# Redesigning an antibody against a DUF503 protein

The starting design was an antibody Fv, set against a DUF503 domain-containing protein from an Acidobacteriota bacterium. All structures and binding outcomes here came from computer prediction, not measurement.

Target: MRSRVVTFSFRTDVSGERQDQILNEIAGWKQIEGASHLNRDAKLGLLQRLCYAYVSHDADTDDVVRRLNEFPEIETASEPPRRHL

Starting design: VH: DVQLQESGPSLVKPSQTLSLTCSVTGDSITNEGWSWIRKFPGNRLEYMGYVEDEEDIFYNPSLKSRISITRDTSKNQYYLDLNSVTTEDTATYYCANDDLDYWGQGTLVTVSA VL: DIVLTQSPATLSVTPGNSVSLSCRASQSVFAYFHWYQQKSHESPRLLIKYIKFRASGIPSRFRGRGRGTRFRLSINSVETEDFGMYFCQQSDILPYTFGGGTKLEIK

Predicted complex (target, then binder):
């Protein structure tokens, strides 16, 4: 089961400005095509801090998850499973 | 650069098995999963399924037991078999990688008596 | 299956003007939402992956955005090579599904 997306969330005490700085840093990694909040305007705080990163074709997704979890500002990062009906 | 090319018959009779080959060049097919997609007259696209390896295969339930997707790593090819075709299986068939980032040129298959 | 509903079915535009295409999903698809272009006699071409990220070689006049179940593709200053079919696609839940398409044609 394989995904080219990694999901992660920022901790509640991380400012929006700091979140943007980290997203810009992550977007510069060789393994990452882009990174963004899922819905910055979400009313529910958990969804507002939820982010995703688009992993490059040849990159190791497990390594990306490991590097993301090294950020103290990131509460958790994981590769979501492929879903079926 | 990875390239995909569909091949097979352009005309198949009803009740027969439609069999297509996707030849992959520029990388090993063991490095990712591979999909089949078809486009009906009238611009409707249907995802048919994928093969990643012999234990990770998906078939669209709309095709039920009619579909089989297999691969041959020694030839760097993967295959579509669609059994018991009808005229409603007339479509352009595409191979693509699992993420649908890059596609073959497509091959039109007509099912007609 | 997740149904993707594209609108409008046809969009006529004079080159140089800007357009926006809509796609609505029957349920949330998280970030697993993509846009493809298909010109006559060609295979589909990936334009936008995961809501907003342009594929390699796609001009910056193409922009994707989305919120909830609603997604849009914008094309600023349409050029003559932009005419053709545009499809949205979701990859959250198998089977993957496509929208019915929007035909972009010259006015």
């Amino acid at each position: 089961m394989r995904s080219r997306v990694v999901t992660f969330s920022f901790r509640t005490d991380v400012s929006g400005e700091r979140q943007d700085q980290i997203l810009n840093e992550i977007a510069g990694w060789k393994q990452i095509e882009g990174a963004s909040h899922l819905n910055r305007d979400a009313k529910l705080g958990l969804l507002q801090r939820l982010c995703y990163a688009y992993v490059s074709h040849d990159a190791d997704t497990d390594d990306v998850v490991r590097r993301l979890n090294e950020f103290p500002e990131i509460e958790t990062a994981s590769e979501p499973p492929r879903r079926h009906l | 650069d990875v390239q995909l090319q569909e091949s097979g018959p352009s005309l198949v009779k009803p009740s027969q098995t439609l069999s297509l080959t996707c030849s992959v060049t520029g990388d090993s097919i063991t490095n990712e999963g591979w999909s089949w997609i078809r486009k009906f007259p009238g611009n409707r696209l249907e995802y048919m399924g994928y093969v990643e390896d012999e234990e990770d295969i998906f078939y669209n339930p709309s095709l039920k037991s009619r579909i089989s997707i297999t691969r041959d790593t020694s030839k760097n090819q993967y295959y579509l078999d669609l059994n018991s075709v009808t005229t409603e299986d007339t479509a352009t068939y595409y191979c693509a990688n699992d993420d649908l980032d890059y596609w073959g040129q497509g091959t039109l298959v007509t099912v007609s008596a | 299956d997740i149904v993707l509903t594209q609108s409008p079915a046809t969009l006529s535009v004079t080159p140089g003007n800007s357009v926006s295409l809509s796609c609505r999903a029957s349920q949330s698809v998280f970030a697993y939402f993509h846009w493809y272009q298909q010109k006559s006699h060609e295979s589909p071409r990936l334009l936008i992956k995961y809501i907003k990220f342009r594929a390699s070689g796609i001009p910056s006049r193409f922009r994707g955005r989305g919120r909830g179940t609603r997604f849009r593709l914008s094309i600023n200053s349409v050029e003559t090579e932009d005419f053709g079919m545009y499809f949205c696609q979701q990859s959250d839940i198998l089977p993957y599904t496509f929208g019915g398409g929007t035909k972009l044609e010259i006015k």

H: and L: mark the antibody's heavy and light chains, each numbered sequentially, and unprefixed residues belong to the target.

The light chain's CDR-L1 and CDR-L2 loops lay across the target's strands, around Val5, Tyr52 and Tyr54. CDR-L3 ran along the tail, from Arg82 to Leu85, while aspartates in CDR-H3 paired with Arg4 and Arg82. Each mutant was built on, and compared with, the working design, meaning the best one so far.

## H:p.Tyr50Lys and L:p.Ile51Val

Against the target, H:p.Tyr50Lys with L:p.Ile51Val made for a far worse predicted binder. H:Tyr50, in CDR-H2, had rested against Arg82 and hydrogen-bonded to it, while L:Ile51 only grazed Leu38 and Tyr52. The mutant could not be placed reliably. Repulsion between lysine and the arginine-rich tail is plausible, though neither substitution was tested alone.

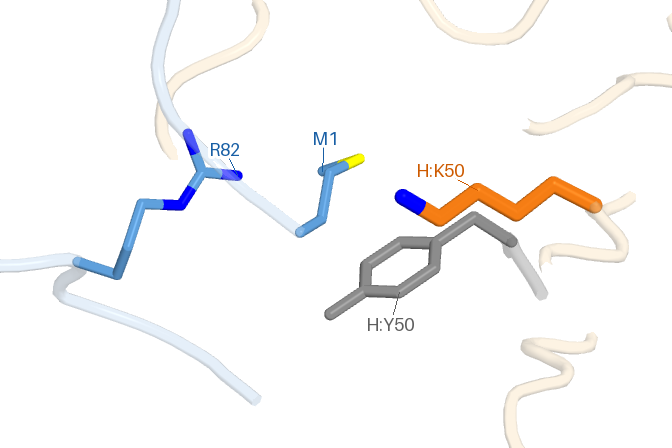
H:p.Tyr50Lys near Met1 and Arg82, with the old side chain gray, the new one orange and target residues blue. These views use one predicted model apiece and draw its polar contacts as dashes; a bond that most other predictions lack is treated as absent in the text.

## H:p.Phe58Trp

The H:p.Phe58Trp substitution left predicted affinity about the same. In CDR-H2, phenylalanine had leaned on His84, which tryptophan merely brushed. The larger ring apparently offered nothing extra, and H:Phe58 stayed.

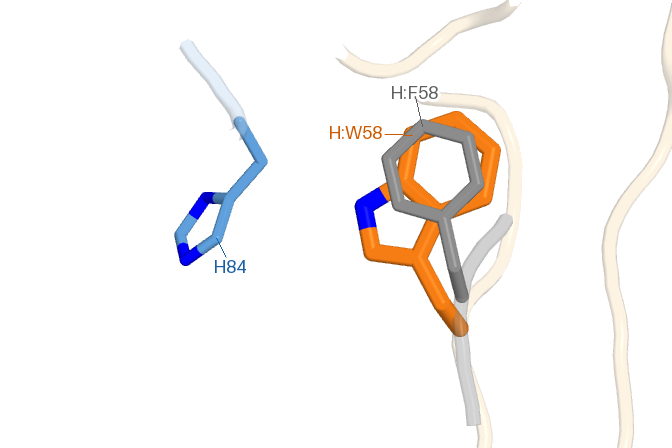
H:p.Phe58Trp beside His84.

## H:p.Gly33Tyr and H:p.Tyr50Asp

Following H:p.Gly33Tyr and H:p.Tyr50Asp, the target was expected to be bound about as well as before. H:Tyr33 reached Arg83 from CDR-H1, where glycine had made no lasting contact, and H:Asp50 traded tyrosine's hold on Arg82 for a salt bridge to Arg83. But the antibody shifted, breaking the salt bridges of H:Asp98, H:Asp101 and L:Asp92. Gains and losses seemingly cancelled, and neither substitution was kept.

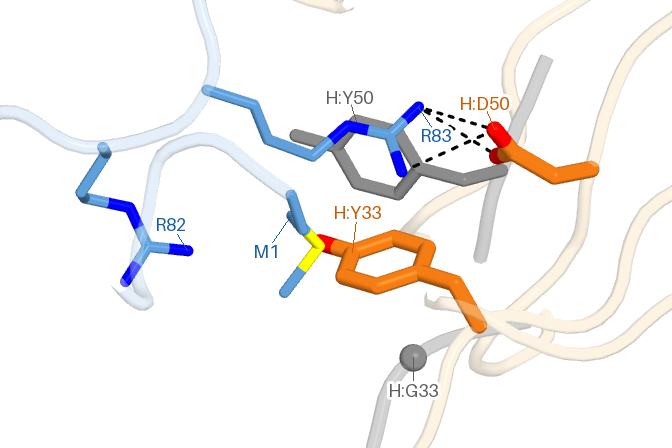
H:p.Gly33Tyr and H:p.Tyr50Asp with Met1, Arg82 and Arg83.

## L:p.Tyr50Trp

L:p.Tyr50Trp produced a much poorer binder in the prediction. This CDR-L2 tyrosine had nestled against Arg4, Val5 and Tyr54, with a backbone hydrogen bond to Tyr52. With tryptophan, no trustworthy complex emerged, perhaps because the double ring was too bulky for the space.

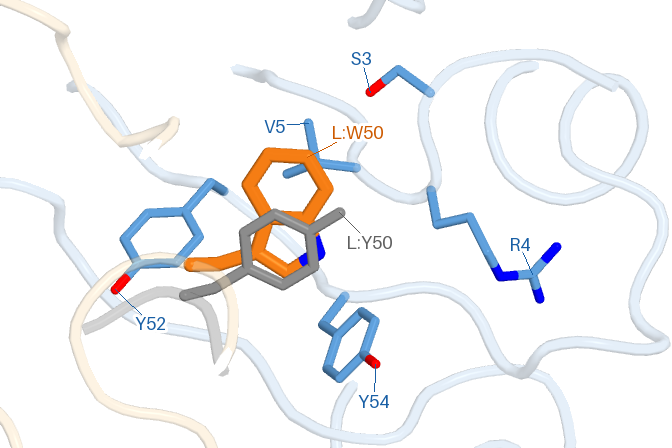
L:p.Tyr50Trp among Ser3, Arg4, Val5, Tyr52 and Tyr54.

## H:p.Asp98Leu and L:p.Tyr50Leu

The pairing of H:p.Asp98Leu and L:p.Tyr50Leu largely spared computed affinity. H:Leu98 touched Met1 instead of bridging to Arg82, and H:Asp99 let go of Arg4. L:Leu50 also lost Arg4, but kept the backbone bond and sat against Val5, Tyr52 and Tyr54. A smaller hydrophobic side chain thus seemed acceptable there, although the pair was not adopted.

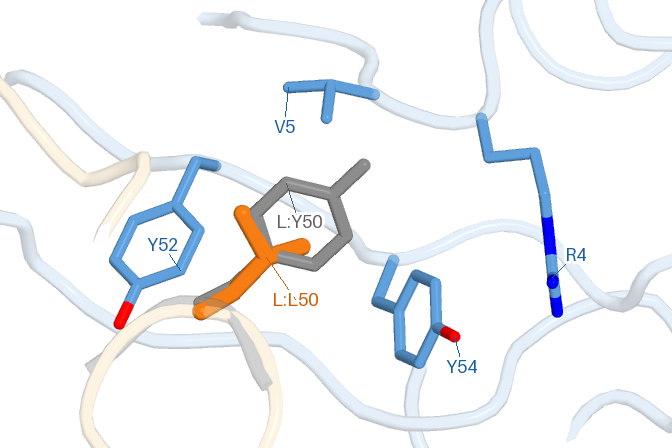
L:p.Tyr50Leu with Arg4, Val5, Tyr52 and Tyr54.

## H:p.Tyr102Trp

After H:p.Tyr102Trp, the target was predicted to be bound more tightly. At the end of CDR-H3, tyrosine had hardly reached His57, whereas tryptophan settled against it, probably helped by its broader ring. This mutant became the working design.

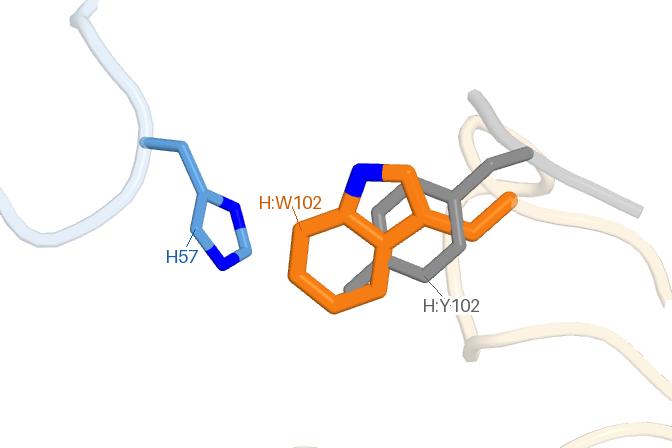
H:p.Tyr102Trp next to His57.

## L:p.Asp92His

With L:p.Asp92His, the antibody was modelled as a far weaker binder, and its position on the target was uncertain. The CDR-L3 aspartate had formed a salt bridge with Arg83. Histidine is larger and mostly neutral, so it likely could not stand in for that charge. The aspartate stayed.

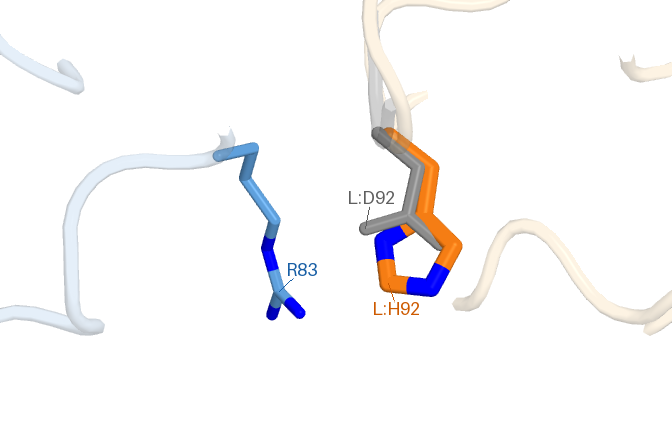
L:p.Asp92His beside Arg83.

## L:p.Ala31Trp and L:p.Tyr50Asn

Together, L:p.Ala31Trp and L:p.Tyr50Asn compromised predicted affinity and were dropped. L:Trp31 extended alanine's contact with Tyr52 to Val5, Thr7 and Leu38, but neighbouring L:Phe30 lost Thr7 and Leu38. L:Asn50 retained only the backbone bond to Tyr52. Crowding in CDR-L1, the loss of hydrophobic packing in CDR-L2, or both could have been responsible.

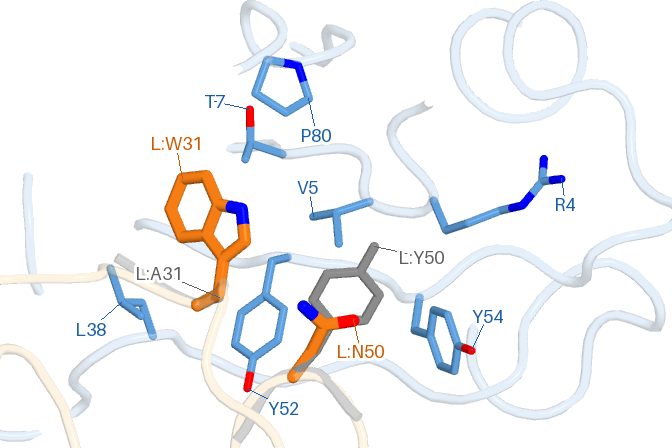
L:p.Ala31Trp and L:p.Tyr50Asn amid Arg4, Val5, Thr7, Leu38, Tyr52, Tyr54 and Pro80.

## H:p.Asp98Lys

Following H:p.Asp98Lys, expected binding roughly matched that of the working design, which was retained. Lysine met Met1, as leucine had. The salt bridge to Arg82 disappeared, as did H:Tyr50's contacts with that arginine. Tolerance of even a charge reversal suggested that this bridge was dispensable.

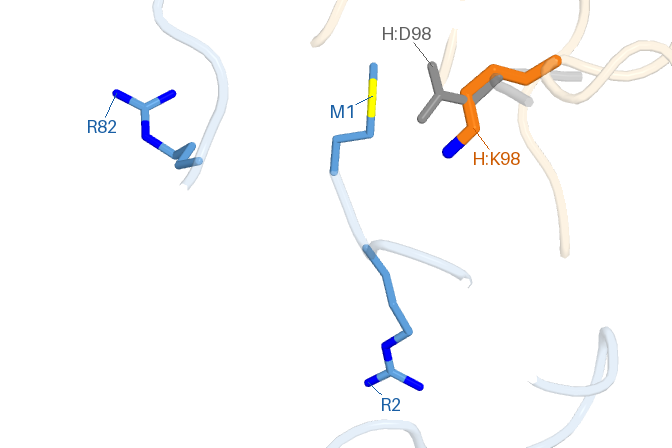
H:p.Asp98Lys with Met1, Arg2 and Arg82.

## L:p.Phe53Trp and L:p.Leu94Tyr

Against the target, L:p.Phe53Trp plus L:p.Leu94Tyr made for a better predicted binder, and both were carried forward. In CDR-L2, L:Trp53 covered Gly34, Ala35, Tyr52 and Tyr54 as phenylalanine had, while adding Ser36 and a hydrogen bond to Tyr52. Unlike phenylalanine, tryptophan has a ring NH to donate.

In CDR-L3, L:Tyr94 preserved leucine's packing against Arg82 and His84 and its backbone bonds to Arg83 and Leu85. Elsewhere, H:Tyr50 gained a hydrogen bond to His84, and H:Asp56 a salt bridge to Arg82. The credit could not be divided between the substitutions.

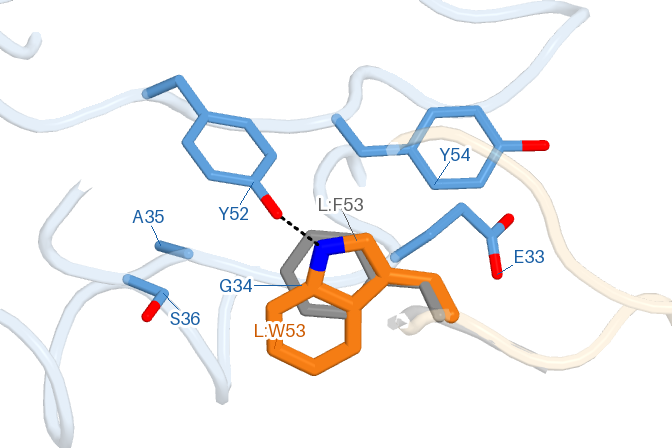
L:p.Phe53Trp over Glu33, Gly34, Ala35, Ser36, Tyr52 and Tyr54.

## H:p.Asp56Tyr and L:p.Lys52Ser

The combination of H:p.Asp56Tyr and L:p.Lys52Ser sharply reduced predicted affinity, leaving no dependable binding arrangement. It removed the CDR-H2 charge that had paired with Arg82 and shortened the CDR-L2 side chain that had hydrogen-bonded to Ser36. Either loss might have mattered, and both original residues stayed.

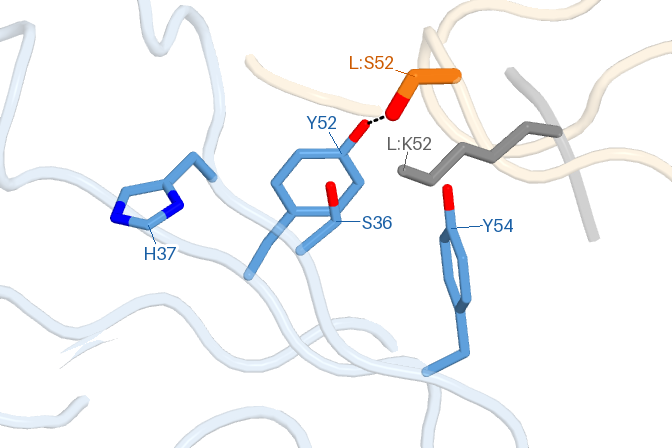
L:p.Lys52Ser near Ser36, His37, Tyr52 and Tyr54.

## L:p.Phe30Ala and L:p.Ala31Pro

After L:p.Phe30Ala and L:p.Ala31Pro, the target was expected to be held more strongly, and the pair joined the working design. L:Ala30 kept Leu38 but gave up phenylalanine's contacts with Thr7 and Leu50. L:Pro31 added Leu38 to its predecessor's contact with Tyr52. These contacts alone do not explain the gain, though proline may have stiffened CDR-L1 in a suitable shape.

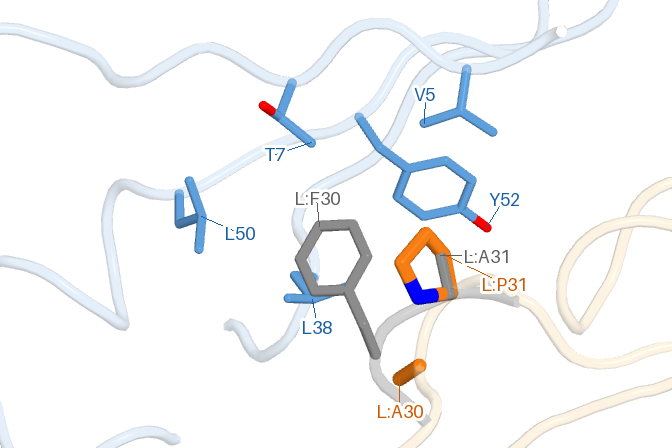
L:p.Phe30Ala and L:p.Ala31Pro with Val5, Thr7, Leu38, Leu50 and Tyr52.

## H:p.Trp102Tyr and L:p.Trp53Phe

The reversions H:p.Trp102Tyr and L:p.Trp53Phe yielded a weaker predicted binder. H:Tyr102 still lay against His57 this time, while L:Phe53 lost Ser36 and the hydrogen bond to Tyr52. The contacts pointed toward the light chain, but the heavy-chain substitution had mattered on its own earlier. Both tryptophans were kept.

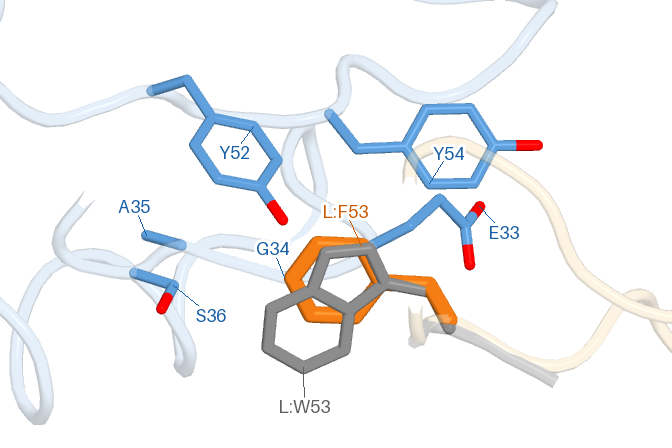
L:p.Trp53Phe facing Glu33, Gly34, Ala35, Ser36, Tyr52 and Tyr54.

## L:p.Trp53Leu

The L:p.Trp53Leu substitution severely lowered computed affinity and was discarded. Of the patch that tryptophan had covered, leucine reached only Tyr54, and the hydrogen bond to Tyr52 was gone. New contacts elsewhere, including a salt bridge from L:Lys49 to Glu33, did not compensate. Glycine and alanine leave a strand's surface flat and exposed, which probably suits a broad ring better than a branched side chain.

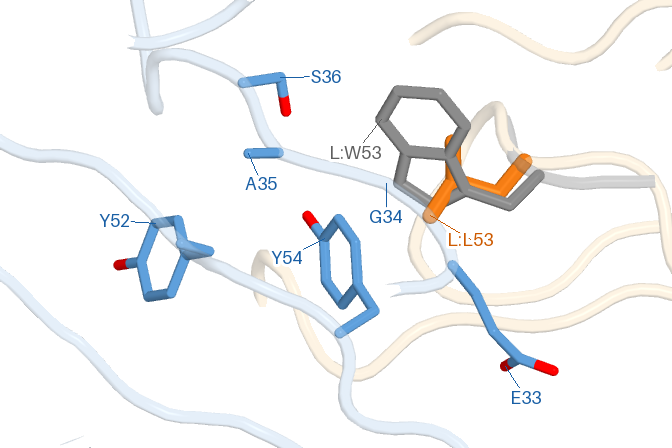
L:p.Trp53Leu by Glu33, Gly34, Ala35, Ser36, Tyr52 and Tyr54.

## L:p.Ala30Tyr

Following L:p.Ala30Tyr, the target was predicted to be bound less well, so alanine stayed. Tyrosine touched Leu38, just as alanine had, and the contacts gave no clear reason for the decline. Together with the earlier removal of phenylalanine, this hinted that a small residue suited the position.

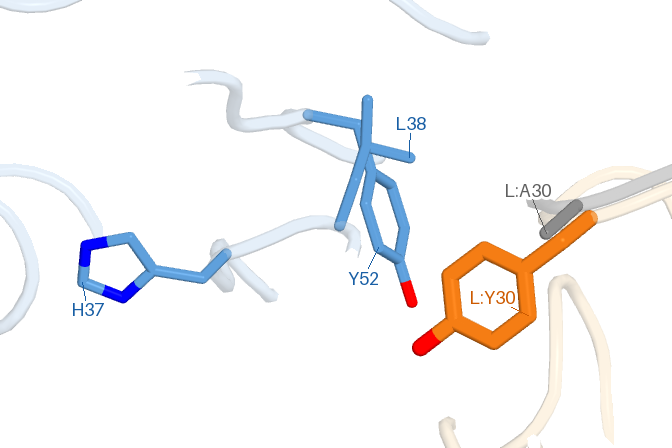
L:p.Ala30Tyr near His37, Leu38 and Tyr52.

## The final design

The best design overall carried H:p.Tyr102Trp, L:p.Phe30Ala, L:p.Ala31Pro, L:p.Phe53Trp and L:p.Leu94Tyr. It was predicted to bind far better than the starting design, with a confidently modelled interface.

Final design: VH: DVQLQESGPSLVKPSQTLSLTCSVTGDSITNEGWSWIRKFPGNRLEYMGYVEDEEDIFYNPSLKSRISITRDTSKNQYYLDLNSVTTEDTATYYCANDDLDWWGQGTLVTVSA VL: DIVLTQSPATLSVTPGNSVSLSCRASQSVAPYFHWYQQKSHESPRLLIKYIKWRASGIPSRFRGRGRGTRFRLSINSVETEDFGMYFCQQSDIYPYTFGGGTKLEIK

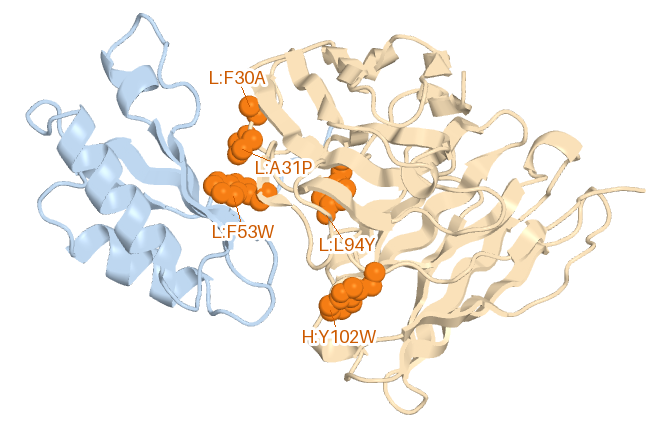
The final complex, with the target pale blue, the antibody pale orange and side chains that differ from the start shown as orange spheres.

## What this target wants

On the target's strands, the predictions favored a broad aromatic at L:53, preferably tryptophan, covering Gly34 to Ser36, Tyr52 and Tyr54. L:50 suited tyrosine, with leucine tolerated in a paired substitution. Beside Leu38, they preferred compact alanine and proline at L:30 and L:31, and at His57, tryptophan at H:102.

Along the basic tail, they favored aspartate at L:92 for Arg83, with L:Tyr94 bonding backbone to backbone. The best design also kept H:Tyr50 and H:Asp56 at Arg82, and L:Lys52 at Ser36, though none of these was tested alone. H:58 and H:98 accepted the substitutions tried with little effect.

The predictions argued against tryptophan at L:50, leucine at L:53, histidine at L:92 and tyrosine at L:30. On the weaker evidence of paired substitutions, lysine at H:50, asparagine at L:50 and tryptophan at L:31 also looked best avoided.